Substitutions in an antibody Fv modelled against ArsR2

The starting design is an antibody Fv whose heavy chain (HC) and light chain (LC) both sit against ArsR2, an arsenic resistance transcriptional regulator from Gammaproteobacteria.

Target sequence: MNPSLLFKCLSDETRLLSTLLIYTENELCVCELMEALDDSQPKISRHLAQLRSCGLLADRRDRQWVYYRLHPDLGSWVHEILATTAGAEKERLSQALDKLHVMQCRPQSCA

Starting design: VH: QVQLVQSGAEVKKPGASVKVSCKASGYTYNYKLIHWVRQAPGQGLEWMGRINRYVGWTKYAPRLQDRVTMTRDTSTSTVYMELSSLRSEDTAVYYCARQEGRFIAYWGQGTTVTVSS VL: DVVMTQSPLSLPVTLGQPASISCKSSQSLVNSYGQRLLNWFQQRPGQSPRRLIYWASNRASGVPDRFSGSGSGTDFTLKISRVEAEDVGVYYCMQDLAFPYTFGQGTRLEIK

A model of the two together, with the target as the first chain:
Amino acid sequence: MNPSLLFKCLSDETRLLSTLLIYTENELCVCELMEALDDSQPKISRHLAQLRSCGLLADRRDRQWVYYRLHPDLGSWVHEILATTAGAEKERLSQALDKLHVMQCRPQSCA
Amino acid sequence: QVQLVQSGAEVKKPGASVKVSCKASGYTYNYKLIHWVRQAPGQGLEWMGRINRYVGWTKYAPRLQDRVTMTRDTSTSTVYMELSSLRSEDTAVYYCARQEGRFIAYWGQGTTVTVSS
Amino acid sequence: DVVMTQSPLSLPVTLGQPASISCKSSQSLVNSYGQRLLNWFQQRPGQSPRRLIYWASNRASGVPDRFSGSGSGTDFTLKISRVEAEDVGVYYCMQDLAFPYTFGQGTRLEIK
């Protein structure tokens, strides 16, 4: 991962917000990102695939669920950029996280 | 392996404040959420809140939100829990615990706080 | 707040015999994704708690297979198929569906 690749990977609003939400919540699945961002599954899945491809995210399986997290090999400078950016986006991320917490109690399957 | 090492035991008078530290040893940027849970003598566990140690964002138990403050120092990989206006019922062992993935998984050794006249 | 009620609060067991601990919640712990947000922790004497079970029935890494969890909705059970001396301690259920997270009162398991 180099800075040019990182900023190119984050140059999309959906990829940026998805990455920041995962950064603040440790890991999230597609359904959680769909609800937090109010967006379609095909669009979220495509952007997550791009974030994996650039080396920013990794996934793991736990039973039938797939969770996305920051890639374990990322350098400290990446984490510092994301932390500063999350601070700048606090209002939007808080609104998205509020949606996520409410939505966890609704009937829906993402597995 | 990441270990959580907490500060030593404290004895306080009613009305004082206490600040307990929790330091992550070892390297990992993959755990960001640290929870605080306390256990009064002979009693069960009470969740106090959590902090994201990189951005500093917190969520507190409503029962404690007026008295608890959680902070962090990223340069030392340390989080802090401060409880103000101490009462005798705040006598407890205070644990920090890291979230792994989506779950509270690994706990520090605990810090005994005794509040007595 | 979601109230978590464990029974029994004290559980004397003969070595090698099974043990069963009940945990009941004041509301369903099943989220919109079908996950059961109920966890079990073990606290051995003089030690910090450790995770045993997540999602009601999934053993955490390093937990022996004699531990199993079951249940859904509001009723959950932790079972130990054959109690060993090292299993002495207090067992807690915890819900992480809603803030604040809440624990049961604990069940003290002792060898009689």

The structures are computed, so every effect on binding is a prediction rather than a measurement. Residues are numbered sequentially along each chain, without an antibody numbering scheme.

HC CDR-H1 and CDR-H2 lie on target helices around Y23 to E25 and S76 to L93, while CDR-H3 reaches target N26, E27, E32 and Y67. The LC covers the target strands and loop from D62 to Y67, along with C31 and the stretch from H101 to C105. Each step applies one or more swaps to the working design, the best variant so far, and is compared with it.

Step 1. HC Y29Q is predicted to weaken binding. The CDR-H1 tyrosine rests against target S76 and H79, whereas the glutamine cannot be placed reliably. A flexible amide probably covers this helical surface less well than a broad ring. The working design keeps the tyrosine.

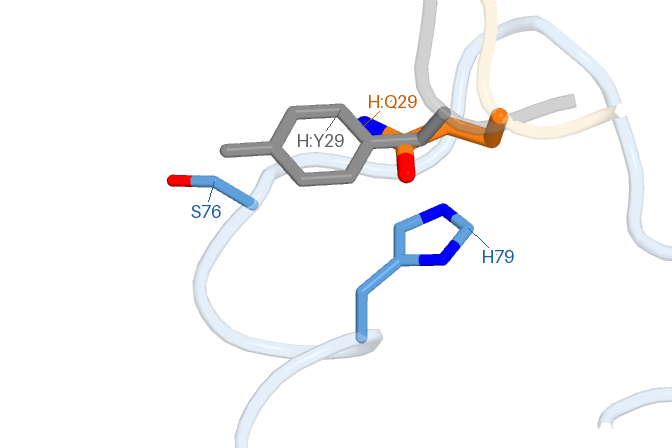
HC Y29Q beside target S76 and H79, with the old side chain in gray, the new one in orange and target residues in blue. In every panel, a dashed line is a polar contact in that particular model; the description keeps to bonds found in a majority of the models.

Step 2. HC V55A is predicted to weaken binding greatly. Valine in CDR-H2 makes nonpolar contact with target A83, and the position of the alanine is uncertain. The shorter side chain may leave a gap against an already small target residue. The swap is dropped.

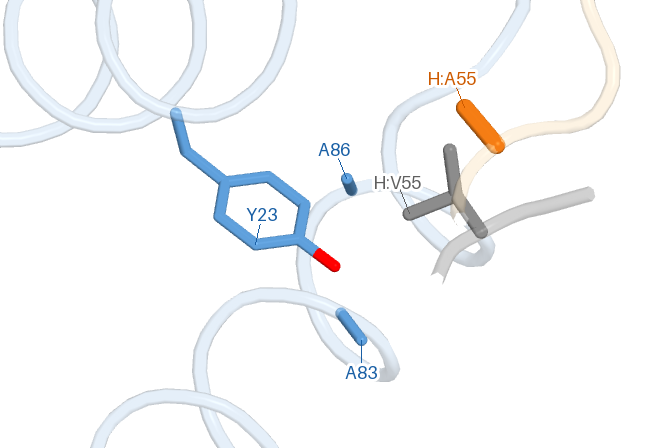
HC V55A with target Y23, A83 and A86.

Step 3. Together, HC E100P + G101R are predicted to weaken binding sharply. In CDR-H3, HC E100 has no lasting target contact, but the backbone of HC G101 hydrogen-bonds to target N26. Neither replacement has a dependable placement. Proline restricts the backbone and arginine adds bulk, so either could disturb the loop. Both are set aside.

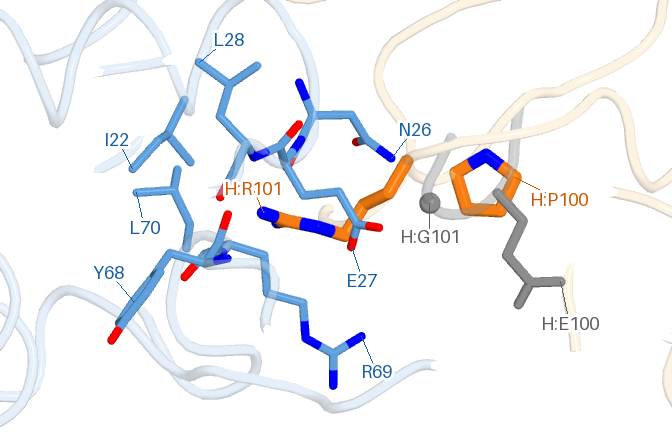
HC E100P + G101R, overlaid on the earlier design's pose, near target N26, E27, L28 and R69.

Step 4. The framework swap LC Y54V is predicted to weaken binding. Tyrosine lies against target D62 and hydrogen-bonds to it. Where valine would sit is unclear, but its shorter reach and lack of a hydroxyl plausibly account for the loss. Tyrosine stays.

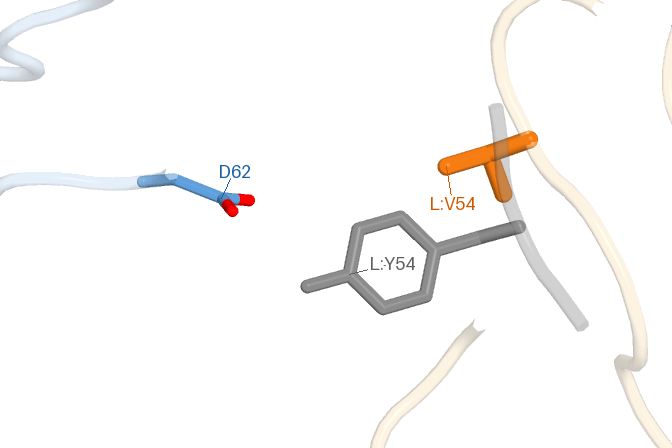
LC Y54V with target D62.

Step 5. Combining HC Y54N + LC Y33D is predicted to weaken binding substantially. The HC tyrosine in CDR-H2 contacts target Y23, and the LC tyrosine in CDR-L1 contacts target C31. Neither new residue is positioned with confidence. Losing aromatic surface may be costly, as may bringing aspartate near target E32, but the effects cannot be separated. The pair is dropped.

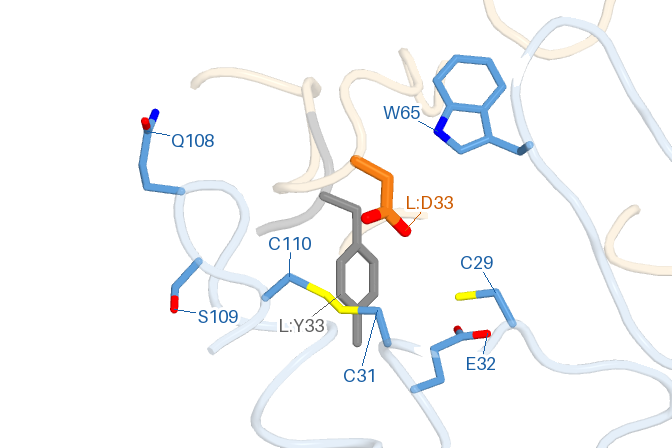
LC Y33D among target C31, E32, W65 and Q108.

Step 6. HC K32P is predicted to leave binding about the same. This CDR-H1 position trades the lysine's contact with target Y23 for a proline contact with target N26, and HC R102 now also meets target Q108. The changes may offset one another, and the lysine's charge appears dispensable. The starting design remains the working design.

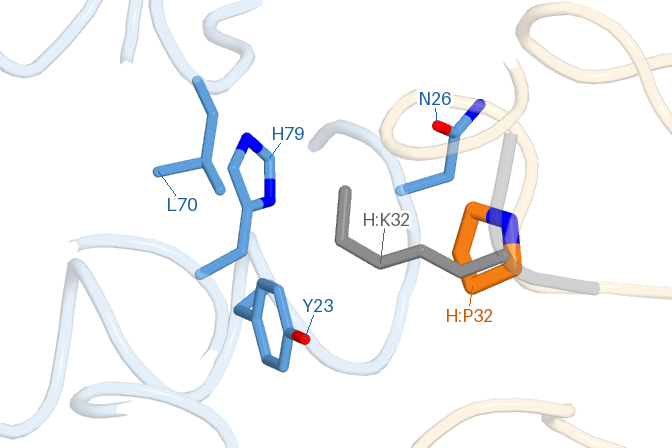
HC K32P with target Y23, N26, L70 and H79.

Step 7. HC Y31D is predicted to strengthen binding. The CDR-H1 tyrosine only grazes target N26, while aspartate lightly touches both N26 and R69. Nearby, HC N30 gains contact with target L70 and a hydrogen bond to its backbone, and HC L33 settles against target N26. A smaller, acidic side chain may let the loop approach more closely while complementing the arginine. The swap enters the working design.

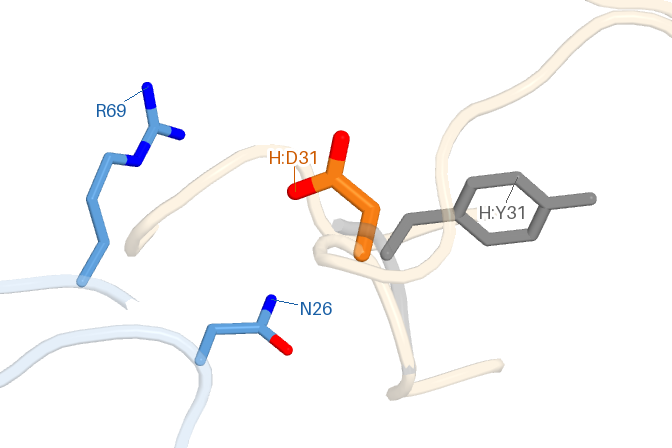
HC Y31D beside target N26 and R69.

Step 8. The pair HC K32N + V55I is predicted to strengthen binding. HC N32 keeps the backbone hydrogen bond to target N26 that lysine makes in the working design, but gives up contact with target Y23. At HC 55, valine touches target Y23 and A83, whereas isoleucine touches Y23, T24 and A86. Hydrogen bonds form from the HC L33 backbone to target N26 and from HC N52 to the target Y23 backbone, although HC N30 loses its packing against target L70. Fuller nonpolar coverage would fit the alanine result in step 2, but neither swap can be credited alone. Both are carried forward.

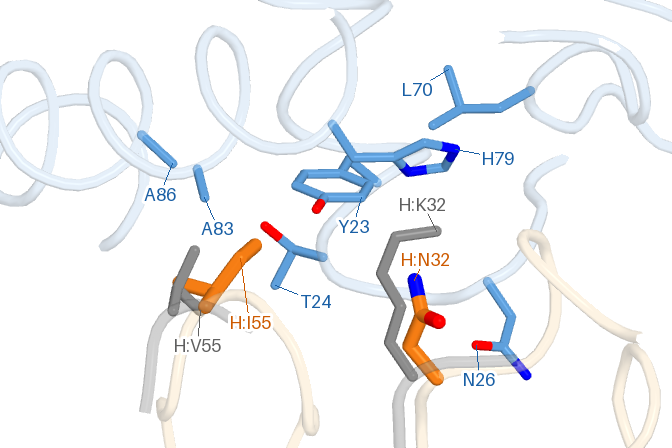
HC K32N + V55I with target Y23, T24, N26, A83 and A86.

Step 9. HC G101T + LC D96K is predicted to weaken binding. Threonine reaches target R60 but lacks the glycine's backbone hydrogen bond to target N26. LC 96, in CDR-L3, has no persistent target contact in either form. The HC Q99 backbone also loses its bond to target N26, HC L33 parts from target E25, and LC Y33 from target E32. As in step 3, replacing glycine may distort CDR-H3, though the LC charge reversal could contribute. Neither swap is kept.

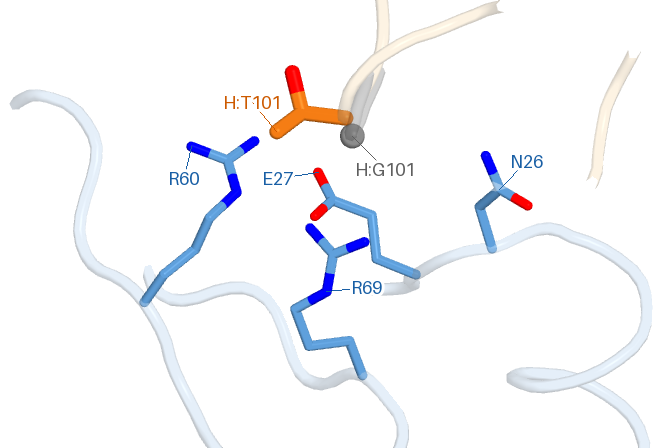
HC G101T near target N26, E27, R60 and R69.

Step 10. In CDR-L2, LC A60F is predicted to strengthen binding. Neither alanine nor phenylalanine touches the target consistently, so the contacts do not explain the gain. The swap joins the working design.

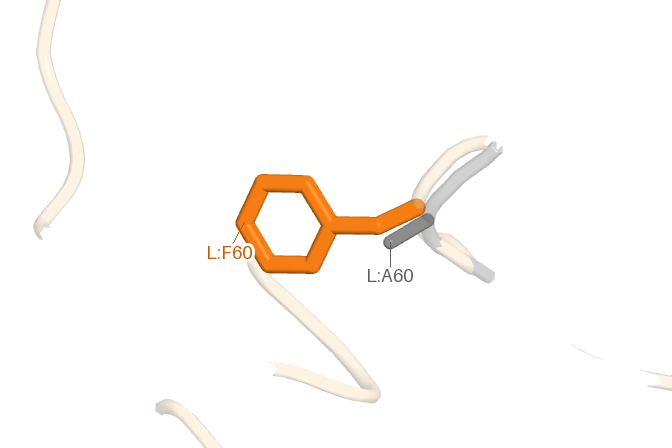
LC A60F, with no target residue close enough to be drawn.

Step 11. Little change in binding is predicted for HC W57Y + R102K. The CDR-H2 tryptophan spreads over target T24, A86, K90 and L93, while tyrosine instead hydrogen-bonds to the A86 backbone. In CDR-H3, lysine reproduces the arginine's interactions with target E27, E32 and Y67. The new hydrogen bond may compensate for the lost packing. The working design is unchanged.

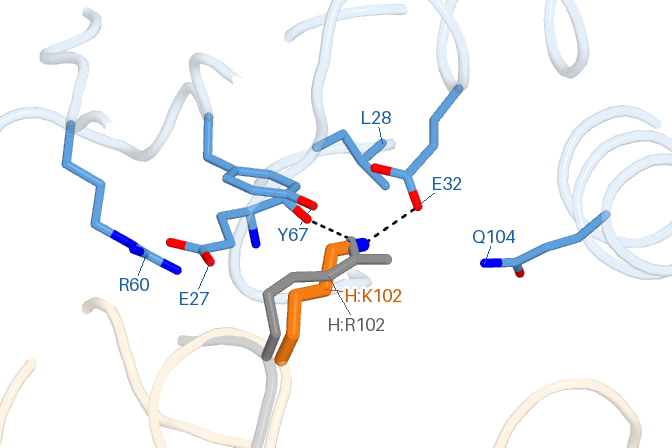
HC R102K with target E27, E32, R60 and Y67.

Step 12. LC Y33F is predicted to leave binding essentially unchanged. In the working design, tyrosine contacts target C31, E32, E35 and W65 and hydrogen-bonds to E35. Phenylalanine loses the E35 interactions, keeps the others and adds target M103. This suggests that the ring matters more than its hydroxyl. Tyrosine is retained.

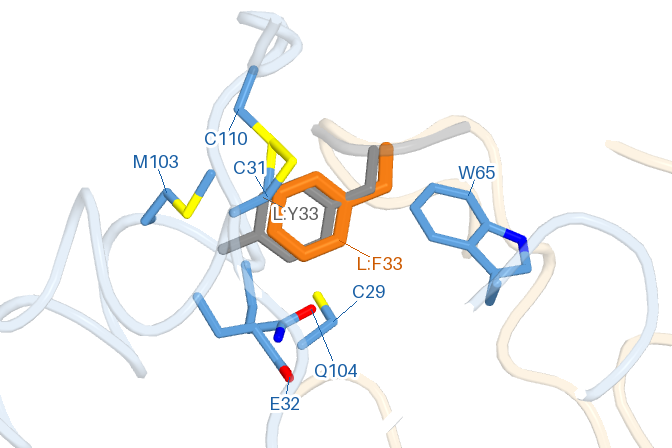
LC Y33F among target C31, E32, W65 and M103.

Step 13. With LC N58D, predicted binding stays about level. The CDR-L2 asparagine leans on target R63, and aspartate forms a salt bridge with it. The cost of stripping water from the charged groups may cancel their attraction. The swap is not adopted.

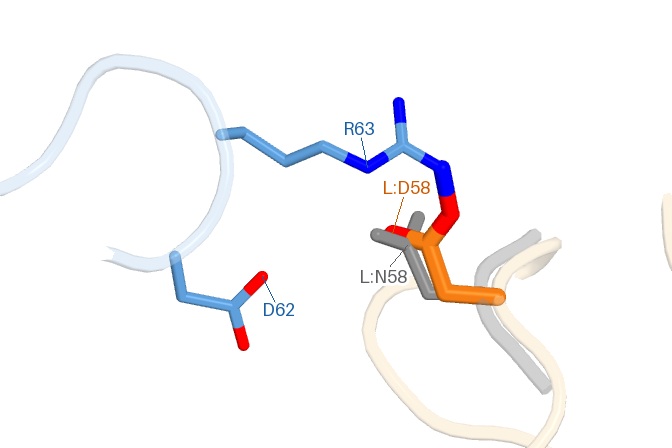
LC N58D beside target D62 and R63.

Step 14. LC Q35M is predicted to weaken binding. Both side chains reach from CDR-L1 to target W65, but only glutamine hydrogen-bonds to target Y67. LC Y33 also loses contact with target E32. Since methionine is similar in size, the missing polar amide is the likely cause. Glutamine stays.

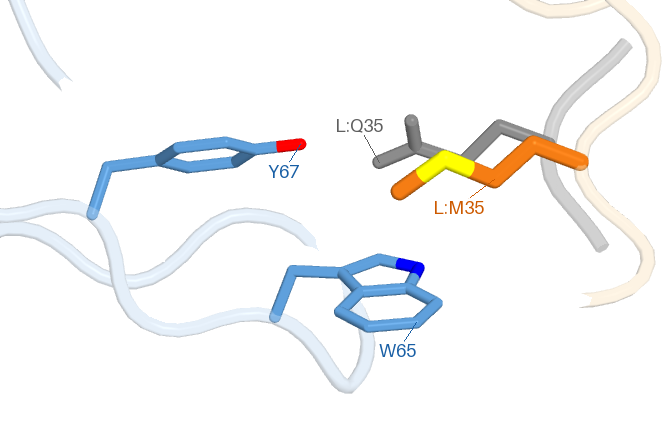
LC Q35M with target W65 and Y67.

Step 15. On its own, HC R102K is predicted to make little difference to binding. Like arginine, lysine forms a salt bridge with target E32, hydrogen-bonds to the target E27 backbone and lies along target E27 and Y67. Either long, positive side chain seems to serve, which also suggests that HC W57Y is roughly neutral in step 11. Arginine is retained.

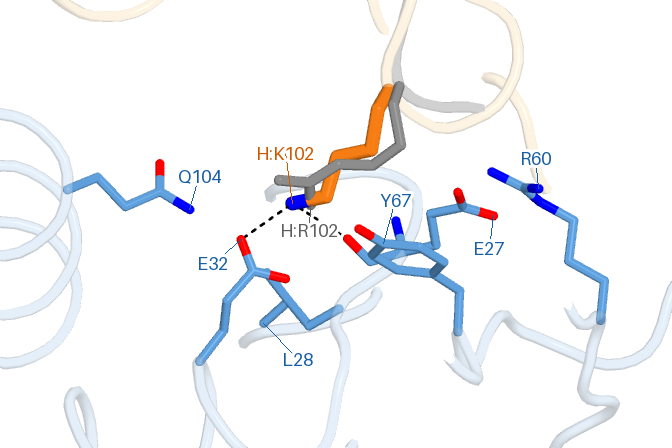
HC R102K beside target E27, E32, R60 and Y67.

The best design overall carries HC Y31D + K32N + V55I and LC A60F, which together are predicted to strengthen binding greatly over the start. Its interface is modelled with confidence and includes a salt bridge between HC D31 and target R69.

Final design: VH: QVQLVQSGAEVKKPGASVKVSCKASGYTYNDNLIHWVRQAPGQGLEWMGRINRYIGWTKYAPRLQDRVTMTRDTSTSTVYMELSSLRSEDTAVYYCARQEGRFIAYWGQGTTVTVSS VL: DVVMTQSPLSLPVTLGQPASISCKSSQSLVNSYGQRLLNWFQQRPGQSPRRLIYWASNRFSGVPDRFSGSGSGTDFTLKISRVEAEDVGVYYCMQDLAFPYTFGQGTRLEIK

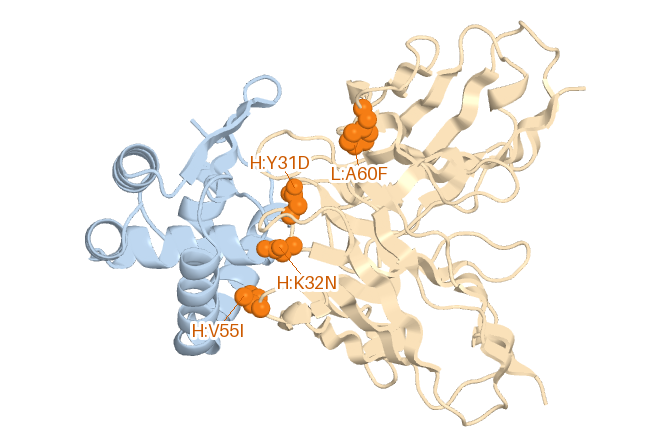
The whole final complex, with the target in pale blue, the binder in pale orange and side chains that differ from the start as orange spheres.

Against the ArsR2 helices, the predictions favor aromatic and branched nonpolar side chains: tyrosine at HC 29, tryptophan or tyrosine at HC 57, and isoleucine at HC 55, tested together with asparagine at HC 32. Near target N26 and R69, they favor aspartate at HC 31 and close backbone hydrogen bonding from CDR-H1 and CDR-H3. Target E32 is matched by arginine or lysine at HC 102. On the LC, the predictions favor hydrogen-bonding side chains, Q35 for target Y67 and Y54 for target D62, along with tyrosine or phenylalanine at LC 33 and, for unexplained reasons, phenylalanine at LC 60.

The predictions argue against shrinking HC 55, giving up the ring at HC 29, or removing the polar groups of LC Q35 and LC Y54. Replacing HC G101, or exchanging the rings at HC 54 and LC 33 for small polar residues, also looks unfavorable, although that evidence comes only from paired swaps.